# Design review: a minibinder for an Enterobacterales MPN domain protein

The target was an MPN domain-containing protein from Enterobacterales, possibly a single domain of it. Its site comprised two helical stretches and a neighbouring loop and strand.

Target sequence: MSCNSLAGHVASREQRIIQMALCLLEKRVRKNARQFKTSEDTKSWLLLELSSLEREVFMVLYLDNQHRLIEKEVIALGGINSTEVHPREILKASLRHNAAAVILAHNHPSGCAEPSQADRHITDKLKGSLSQLDVRVLDHLVVGGAEVMSFAERGWL

Starting binder sequence: SAEIESAAEDIKDFLRLAIMFGEDPKVKAGLQDVLANTDDYAASEEGVDRGIAALKKIKAMMKSEALRIFTQVVIHLFRSAKDANERERRARNQ

Structure prediction before any mutation:
Amino acid sequence: MSCNSLAGHVASREQRIIQMALCLLEKRVRKNARQFKTSEDTKSWLLLELSSLEREVFMVLYLDNQHRLIEKEVIALGGINSTEVHPREILKASLRHNAAAVILAHNHPSGCAEPSQADRHITDKLKGSLSQLDVRVLDHLVVGGAEVMSFAERGWL
Amino acid sequence: SAEIESAAEDIKDFLRLAIMFGEDPKVKAGLQDVLANTDDYAASEEGVDRGIAALKKIKAMMKSEALRIFTQVVIHLFRSAKDANERERRARNQ
């Protein structure tokens, strides 16, 4: 990620603001040995990555046993429901990455961070499926506009 | 502590950039005031709550969605400082 990508380009003012924020956040994350906690740093990163997307994106962050990010993967585009988010694929990826835990994330282009009933249903389904591999679902974060809602903070996980 | 001081320095870095991009004088003045008091705000759980309250008021006045997102990131950094203060308080009480 480059803080000076604006020099040769047509980036809008809004894009430049987001890019500078990402550069600062990466610098902070680097100081912390790239450890993603189920904390405010994860929310900040997801805000910056997901809040401006025009389509719904369901993403999984795969974490090691020290909760360091191994990999992030987009699982579904355009709609979030049980027919489009397949636990089998997340289980396979969890094994492939040797993950100890995951964080689930998606955005609402509407700007409302309140989870739907479908969001709660898929979260419960994934929690059940991943527990068979001793993979914990640490949180599900829903991004809407400049806000992030956490399932864990609501006591749903 | 080092964790609280690190968070405060990161907060200041973010605020300096937000001020640079802010065009509304009232928003810029508010951010400058938070910047000037960041060390005091970050030093206690109660201070963090005051800093967050100030930032939420400023965020509500912002018209730029990117600046609102930027400001929400600063709020999250303050929450990290609050968590660090809370851990220190718990350690003293054991």

Every structure and binding outcome below came from computation rather than measurement.

## Binder helices 1 and 4 against the target's helices

The first candidate carried Ser6Trp, replacing a helix 1 serine that hydrogen-bonded to target Lys31. When this mutation was put into the starting binder, predicted affinity fell sharply. The complex could not be modelled reliably, so the lost bond and the added bulk were only possible causes.

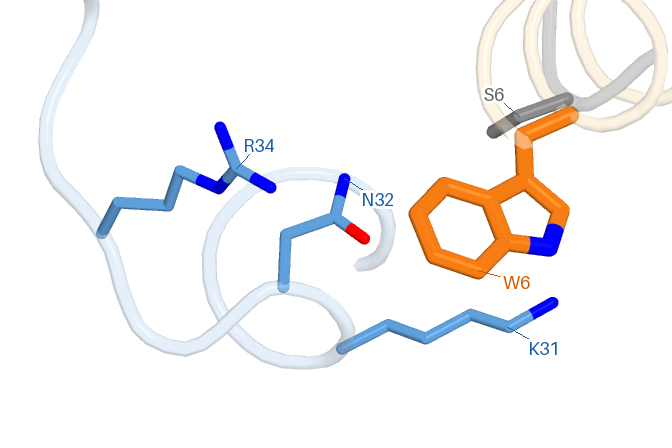
Ser6Trp is shown with the old side chain in gray, the new one in orange, and target Lys31, Asn32 and Arg34 in blue. Here and below, any dashes link polar atoms that lie close in one sampled model; some don't hold up in repeat predictions, and the text doesn't count them.

His76Leu changed a helix 4 histidine that hydrogen-bonded to target Glu40 and lay against both it and Lys43. With this mutation, expected affinity decreased. No dependable structure emerged, but leucine cannot hydrogen-bond through its side chain and may have suited this polar patch poorly.

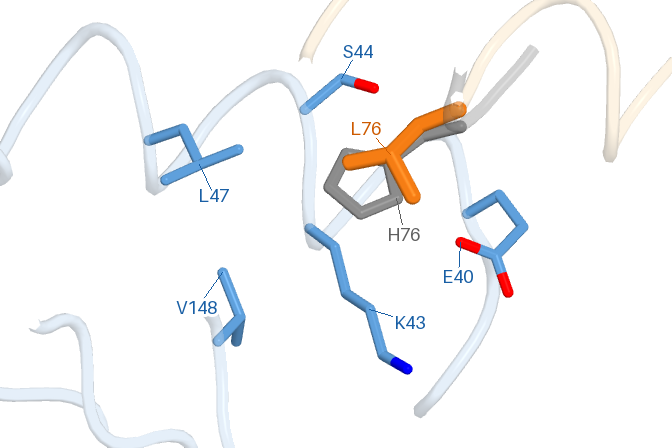
His76Leu is shown with target Glu40, Lys43, Ser44, Leu47 and Val148.

His76Asp altered the same histidine, while Leu77Phe replaced its neighbour, which rested on target Arg28. The sequence containing both was predicted to bind far more loosely, and its placement was uncertain. Repulsion from target Glu40 or crowding by the new ring could have contributed, but the effects were not separated.

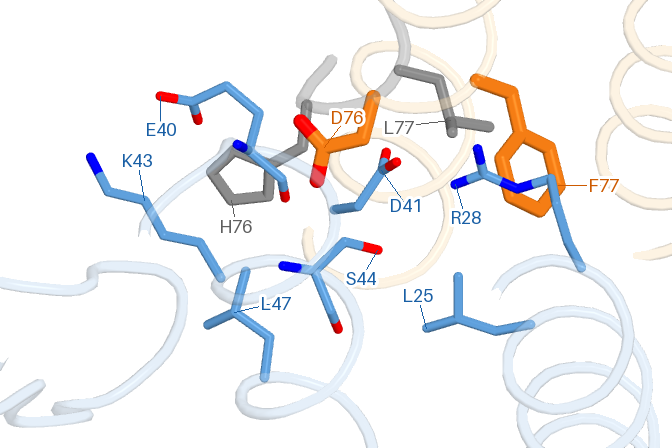
His76Asp and Leu77Phe are shown with target Leu25, Arg28, Glu40, Asp41, Lys43, Ser44 and Leu47.

## The start of binder helix 4 and the end of helix 1

Next came Ile69Gly, which removed a helix 4 side chain nestled among target Ile18, Leu47 and Ala146. It hurt predicted binding badly and left no trustworthy model. Glycine probably left a hydrophobic gap, and its flexibility may also have loosened the helix.

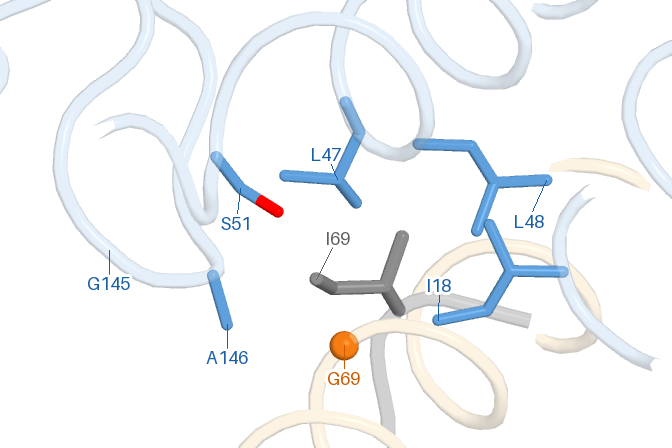
Ile69Gly is shown with target Ile18, Leu47, Leu48, Ser51, Gly145 and Ala146.

Glu65Asn replaced a helix 4 glutamate that only grazed target Glu14, Gly145 and Ala146. After this mutation, the complex was expected to form about as readily, and the starting design was kept. Asparagine brushed only target Glu14, suggesting that neither polar side chain contributed much.

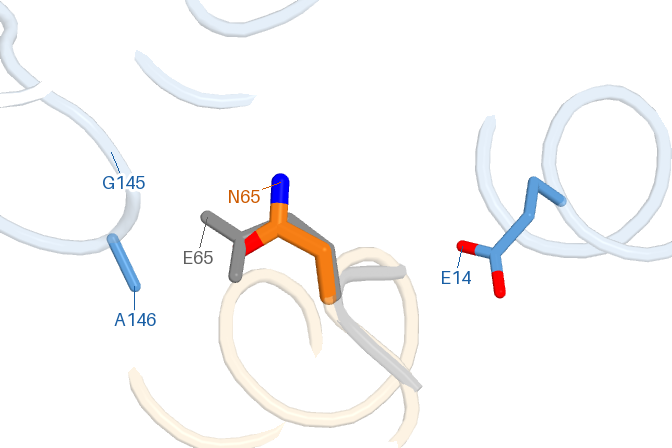
Glu65Asn is shown with target Glu14, Gly145 and Ala146.

Phe21Met changed a helix 1 residue that lay on target Ile17 and Met20 and made a backbone hydrogen bond to target Arg13. When methionine was introduced, predicted affinity fell. It contacted target Glu14 and Ile17, the bond to target Arg13 passed to the binder's own Met20, and the salt bridge from binder Asp10 to target Lys31 disappeared. The flexible chain apparently seated helix 1 differently.

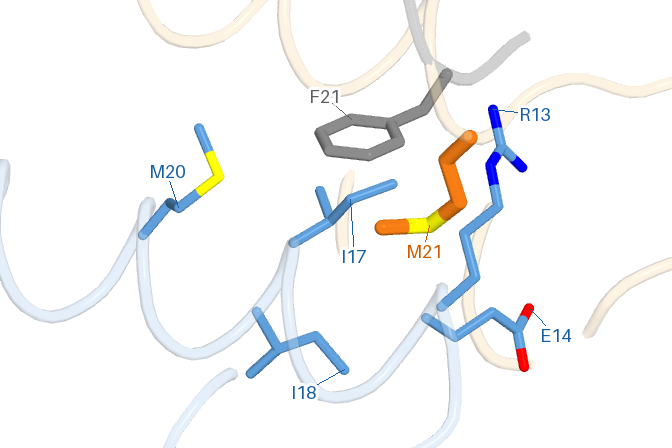
Phe21Met is shown with target Arg13, Glu14, Ile17, Ile18 and Met20.

Phe21Tyr with Ile69Leu added a hydroxyl to the ring over target Ile17 and Met20, and moved the branch of the side chain against target Ile18, Leu47 and Ala146. With this pair, expected affinity decreased greatly. No reliable structure showed which mutation was responsible, although both were chemically conservative.

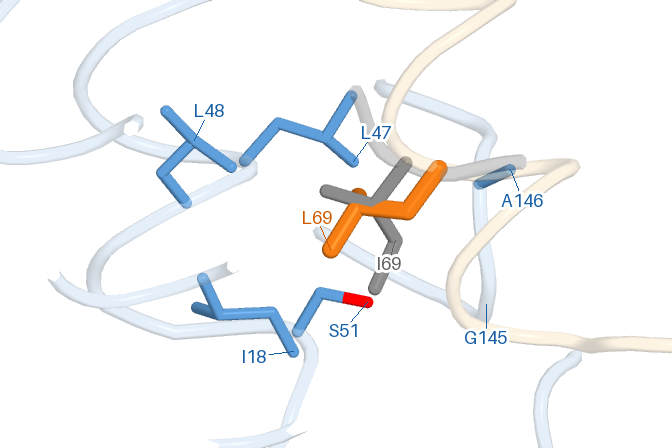
Ile69Leu is shown with target Ile18, Leu47, Leu48, Ser51, Gly145 and Ala146.

Glu65Leu replaced the glutamate that skimmed target Glu14, Gly145 and Ala146. The sequence containing it was predicted to bind more tightly and became the best design so far. Leucine settled against target Gly145, while binder His76 switched its hydrogen bond from target Glu40 to Ser44. Since asparagine had also removed the charge without benefit, the new nonpolar contact was the likelier explanation.

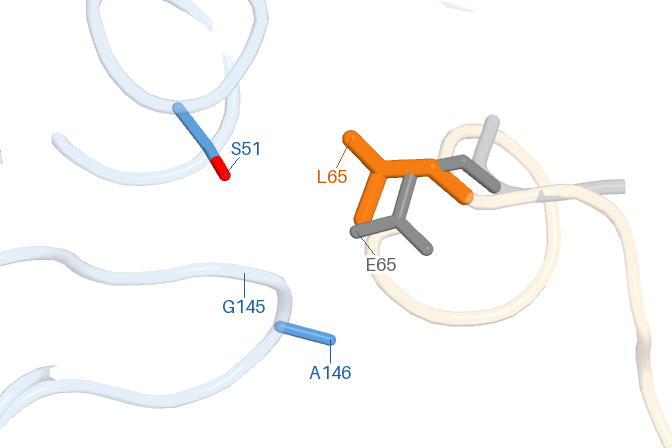
Glu65Leu is shown with target Ser51, Gly145 and Ala146.

## Along the target helix from Arg13 to Arg28

Ala7Ile and Gly22Ala enlarged two binder residues, in helix 1 and the following loop, that had marginal contact with target Arg28 and Arg13, respectively. When both were put in, predicted affinity rose, and they were carried forward with Glu65Leu. Both contacts stayed marginal and did not explain the gain, nor could either mutation be credited alone.

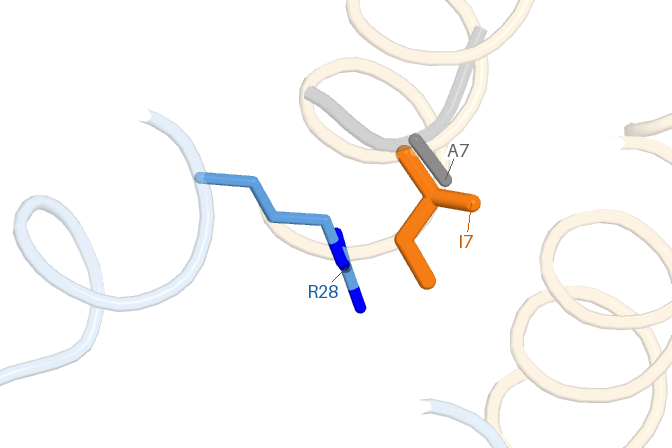
Ala7Ile is shown with target Arg28.

Phe70Val shrank a helix 4 residue that pressed against target Ile17 and Ala21. With this mutation, expected affinity increased, and the candidate became the best design so far. Valine scarcely reached those residues, but binder Asp13, Leu17 and Phe21 gained packing against target Leu24, Ala21 and Arg13, respectively. Removing the ring may have let helix 1 sit closer.

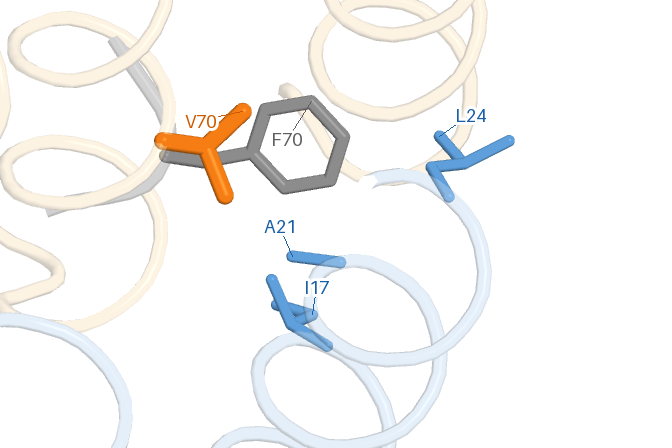
Phe70Val is shown with target Ile17, Ala21 and Leu24.

Glu23Tyr followed, at a loop glutamate that formed a salt bridge with target Arg13. It made little difference to predicted binding and was not retained. Tyrosine lay against the same arginine, so ring packing plausibly compensated for the lost charge pair.

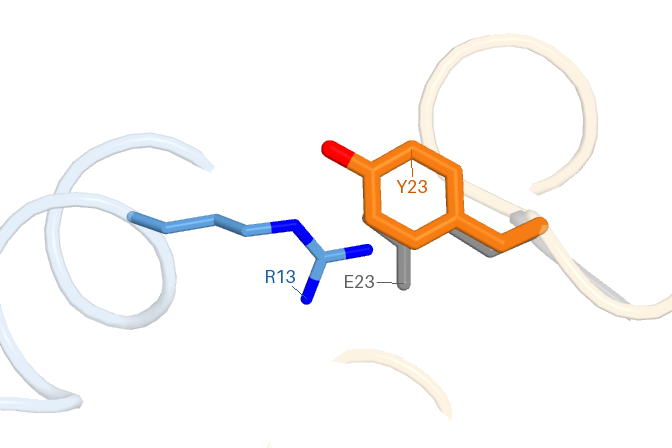
Glu23Tyr is shown with target Arg13.

Phe14Leu and Leu67Met changed a helix 1 ring spanning target Ala21, Leu24 and Leu25, and a helix 4 leucine touching target Ile17. After both mutations, the complex was expected to form less readily. Methionine kept its predecessor's contact, but binder Leu14 no longer packed against target Leu25, nor binder Lys59 against target Ala146. Reduced hydrophobic coverage was a plausible cause, though neither mutation was tested alone.

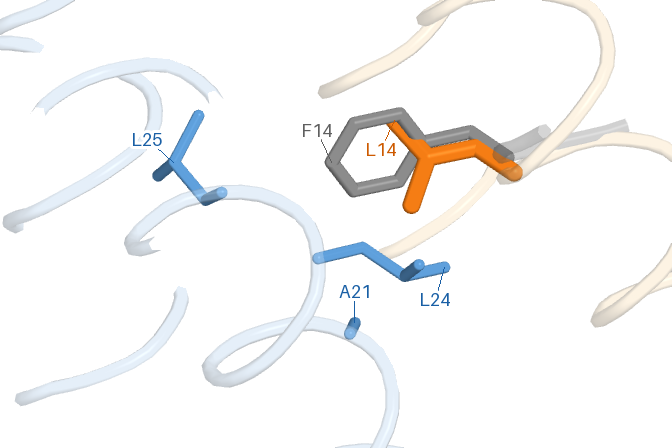
Phe14Leu is shown with target Ala21, Leu24 and Leu25.

## The polar patch at target Glu40 and the hydrophobic centre

His76Asn replaced the histidine that now lay against target Glu40 and Lys43 and hydrogen-bonded to target Ser44. When asparagine was put in, predicted affinity held, and the best design so far stayed unchanged. Asparagine preserved the packing against target Glu40 and the bond to Ser44. Alongside the earlier leucine result, this suggested that hydrogen bonding mattered more than the ring.

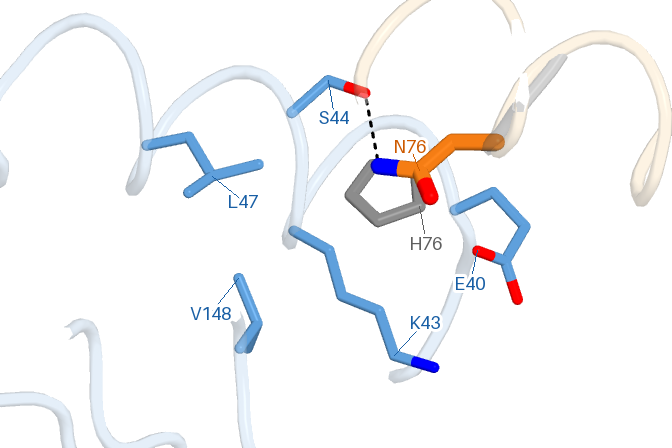
His76Asn is shown with target Glu40, Lys43, Ser44, Leu47 and Val148.

Phe14Pro replaced the ring covering target Ala21, Leu24 and Leu25. With proline there, expected affinity decreased steeply. Only a glancing contact with target Leu24 remained at that position. Binder Asp10 also lost its salt bridge to target Lys31, and binder Lys59 its hold on target Ala146. Proline probably distorted helix 1 as well as uncovering the hydrophobic patch.

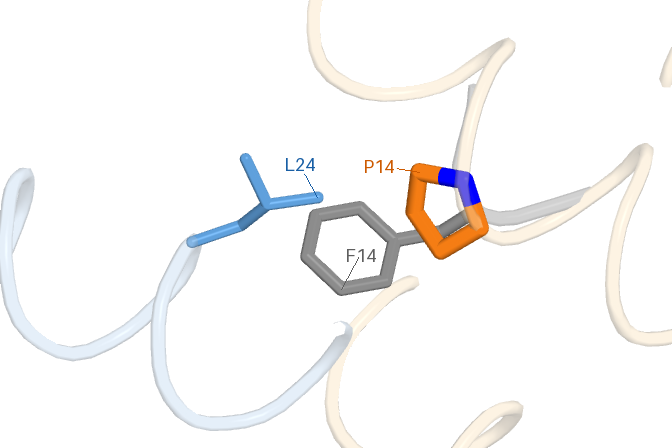
Phe14Pro is shown with target Leu24, with the old binder superimposed on the new pose.

Phe21Glu and Ile69Val changed the ring over target Arg13, Ile17 and Met20, and the isoleucine among target Ile18, Leu47, Leu48, Ser51 and Ala146. The sequence containing both was predicted to bind about as tightly and was not carried forward. Glutamate kept the backbone bond to target Arg13, added a salt bridge to it and still lay on target Ile17 and Met20. Valine lost only target Ser51. The new charge pair may have offset the reduced packing.

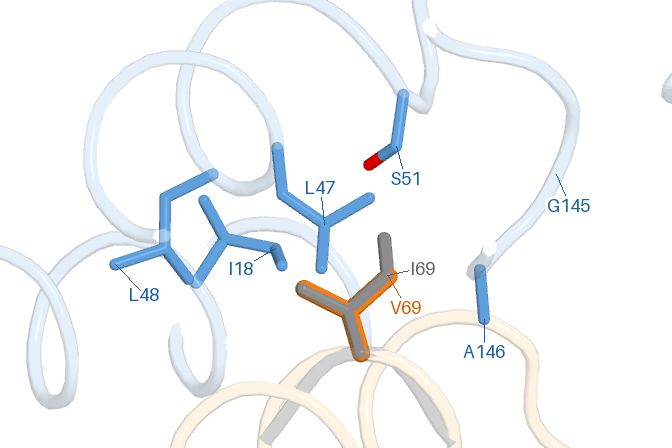
Ile69Val is shown with target Ile18, Leu47, Leu48, Ser51, Gly145 and Ala146.

Leu17Phe came with Arg79His. The helix 1 leucine touched target Met20, Ala21 and Leu24, while the helix 4 arginine rested on target Glu40, near the like charge of target Lys43. The pair left predicted binding essentially unchanged and was not retained. Phenylalanine additionally reached target Ile17, and histidine stayed on target Glu40 without the charge conflict. However, binder Asp13 lost its packing against target Leu24, so gains and losses may have cancelled.

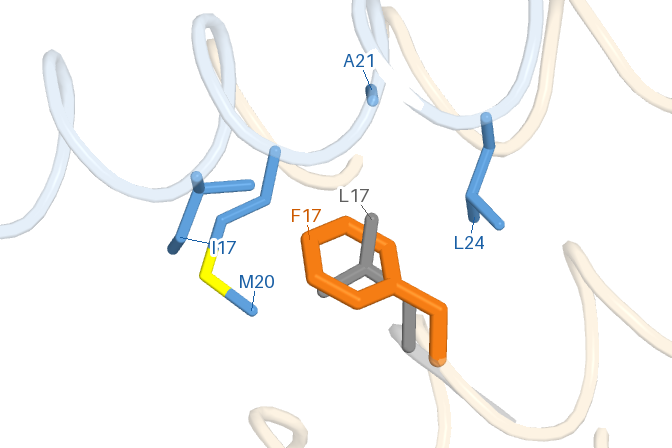
Leu17Phe is shown with target Ile17, Met20, Ala21 and Leu24.

## The whole interface

The best design overall combined Ala7Ile, Gly22Ala, Glu65Leu and Phe70Val. Its predicted binding was far better than that of the start, and its interface was modelled with confidence.

Final binder sequence: SAEIESIAEDIKDFLRLAIMFAEDPKVKAGLQDVLANTDDYAASEEGVDRGIAALKKIKAMMKSLALRIVTQVVIHLFRSAKDANERERRARNQ

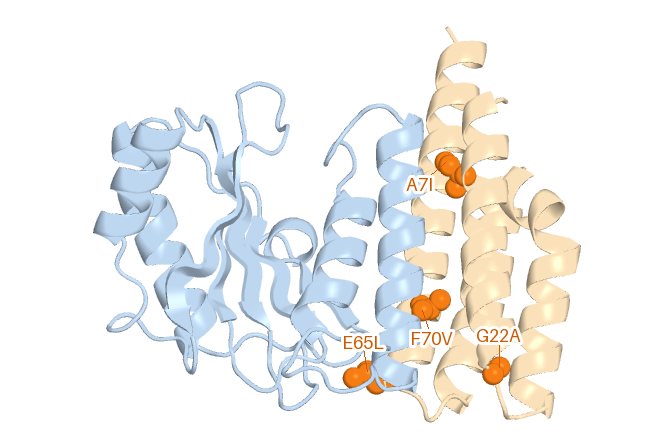
The final complex is shown with the target in pale blue, the binder in pale orange and the side chains that differ from the start as orange spheres.

The predictions favoured a hydrophobic centre built from two binder helices. On helix 1, Phe14, Leu17 and Phe21 covered the target's nonpolar stripe from Ile17 to Leu25. On helix 4, Ala66, Leu67, Ile69 and Val73 met target Ile17, Ile18, Leu47 and Leu48. Binder position 69 appeared to suit a beta-branched side chain, position 65 preferred leucine to the polar residues tried, and position 70 preferred valine to a bulky ring.

Around that centre, the favoured design paired binder Asp10 with target Arg28 and Lys31, binder Glu23 with target Arg13, and binder Lys59 with target Glu147. Binder Ser64 hydrogen-bonded to target Glu14, and either histidine or asparagine at binder position 76 could bond to target Ser44.

In the binder, the predictions argued against tryptophan at 6, proline at 14, methionine at 21, glycine at 69 and leucine at 76. They also disfavoured His76Asp with Leu77Phe, Phe21Tyr with Ile69Leu, and Phe14Leu with Leu67Met, each judged only as a pair.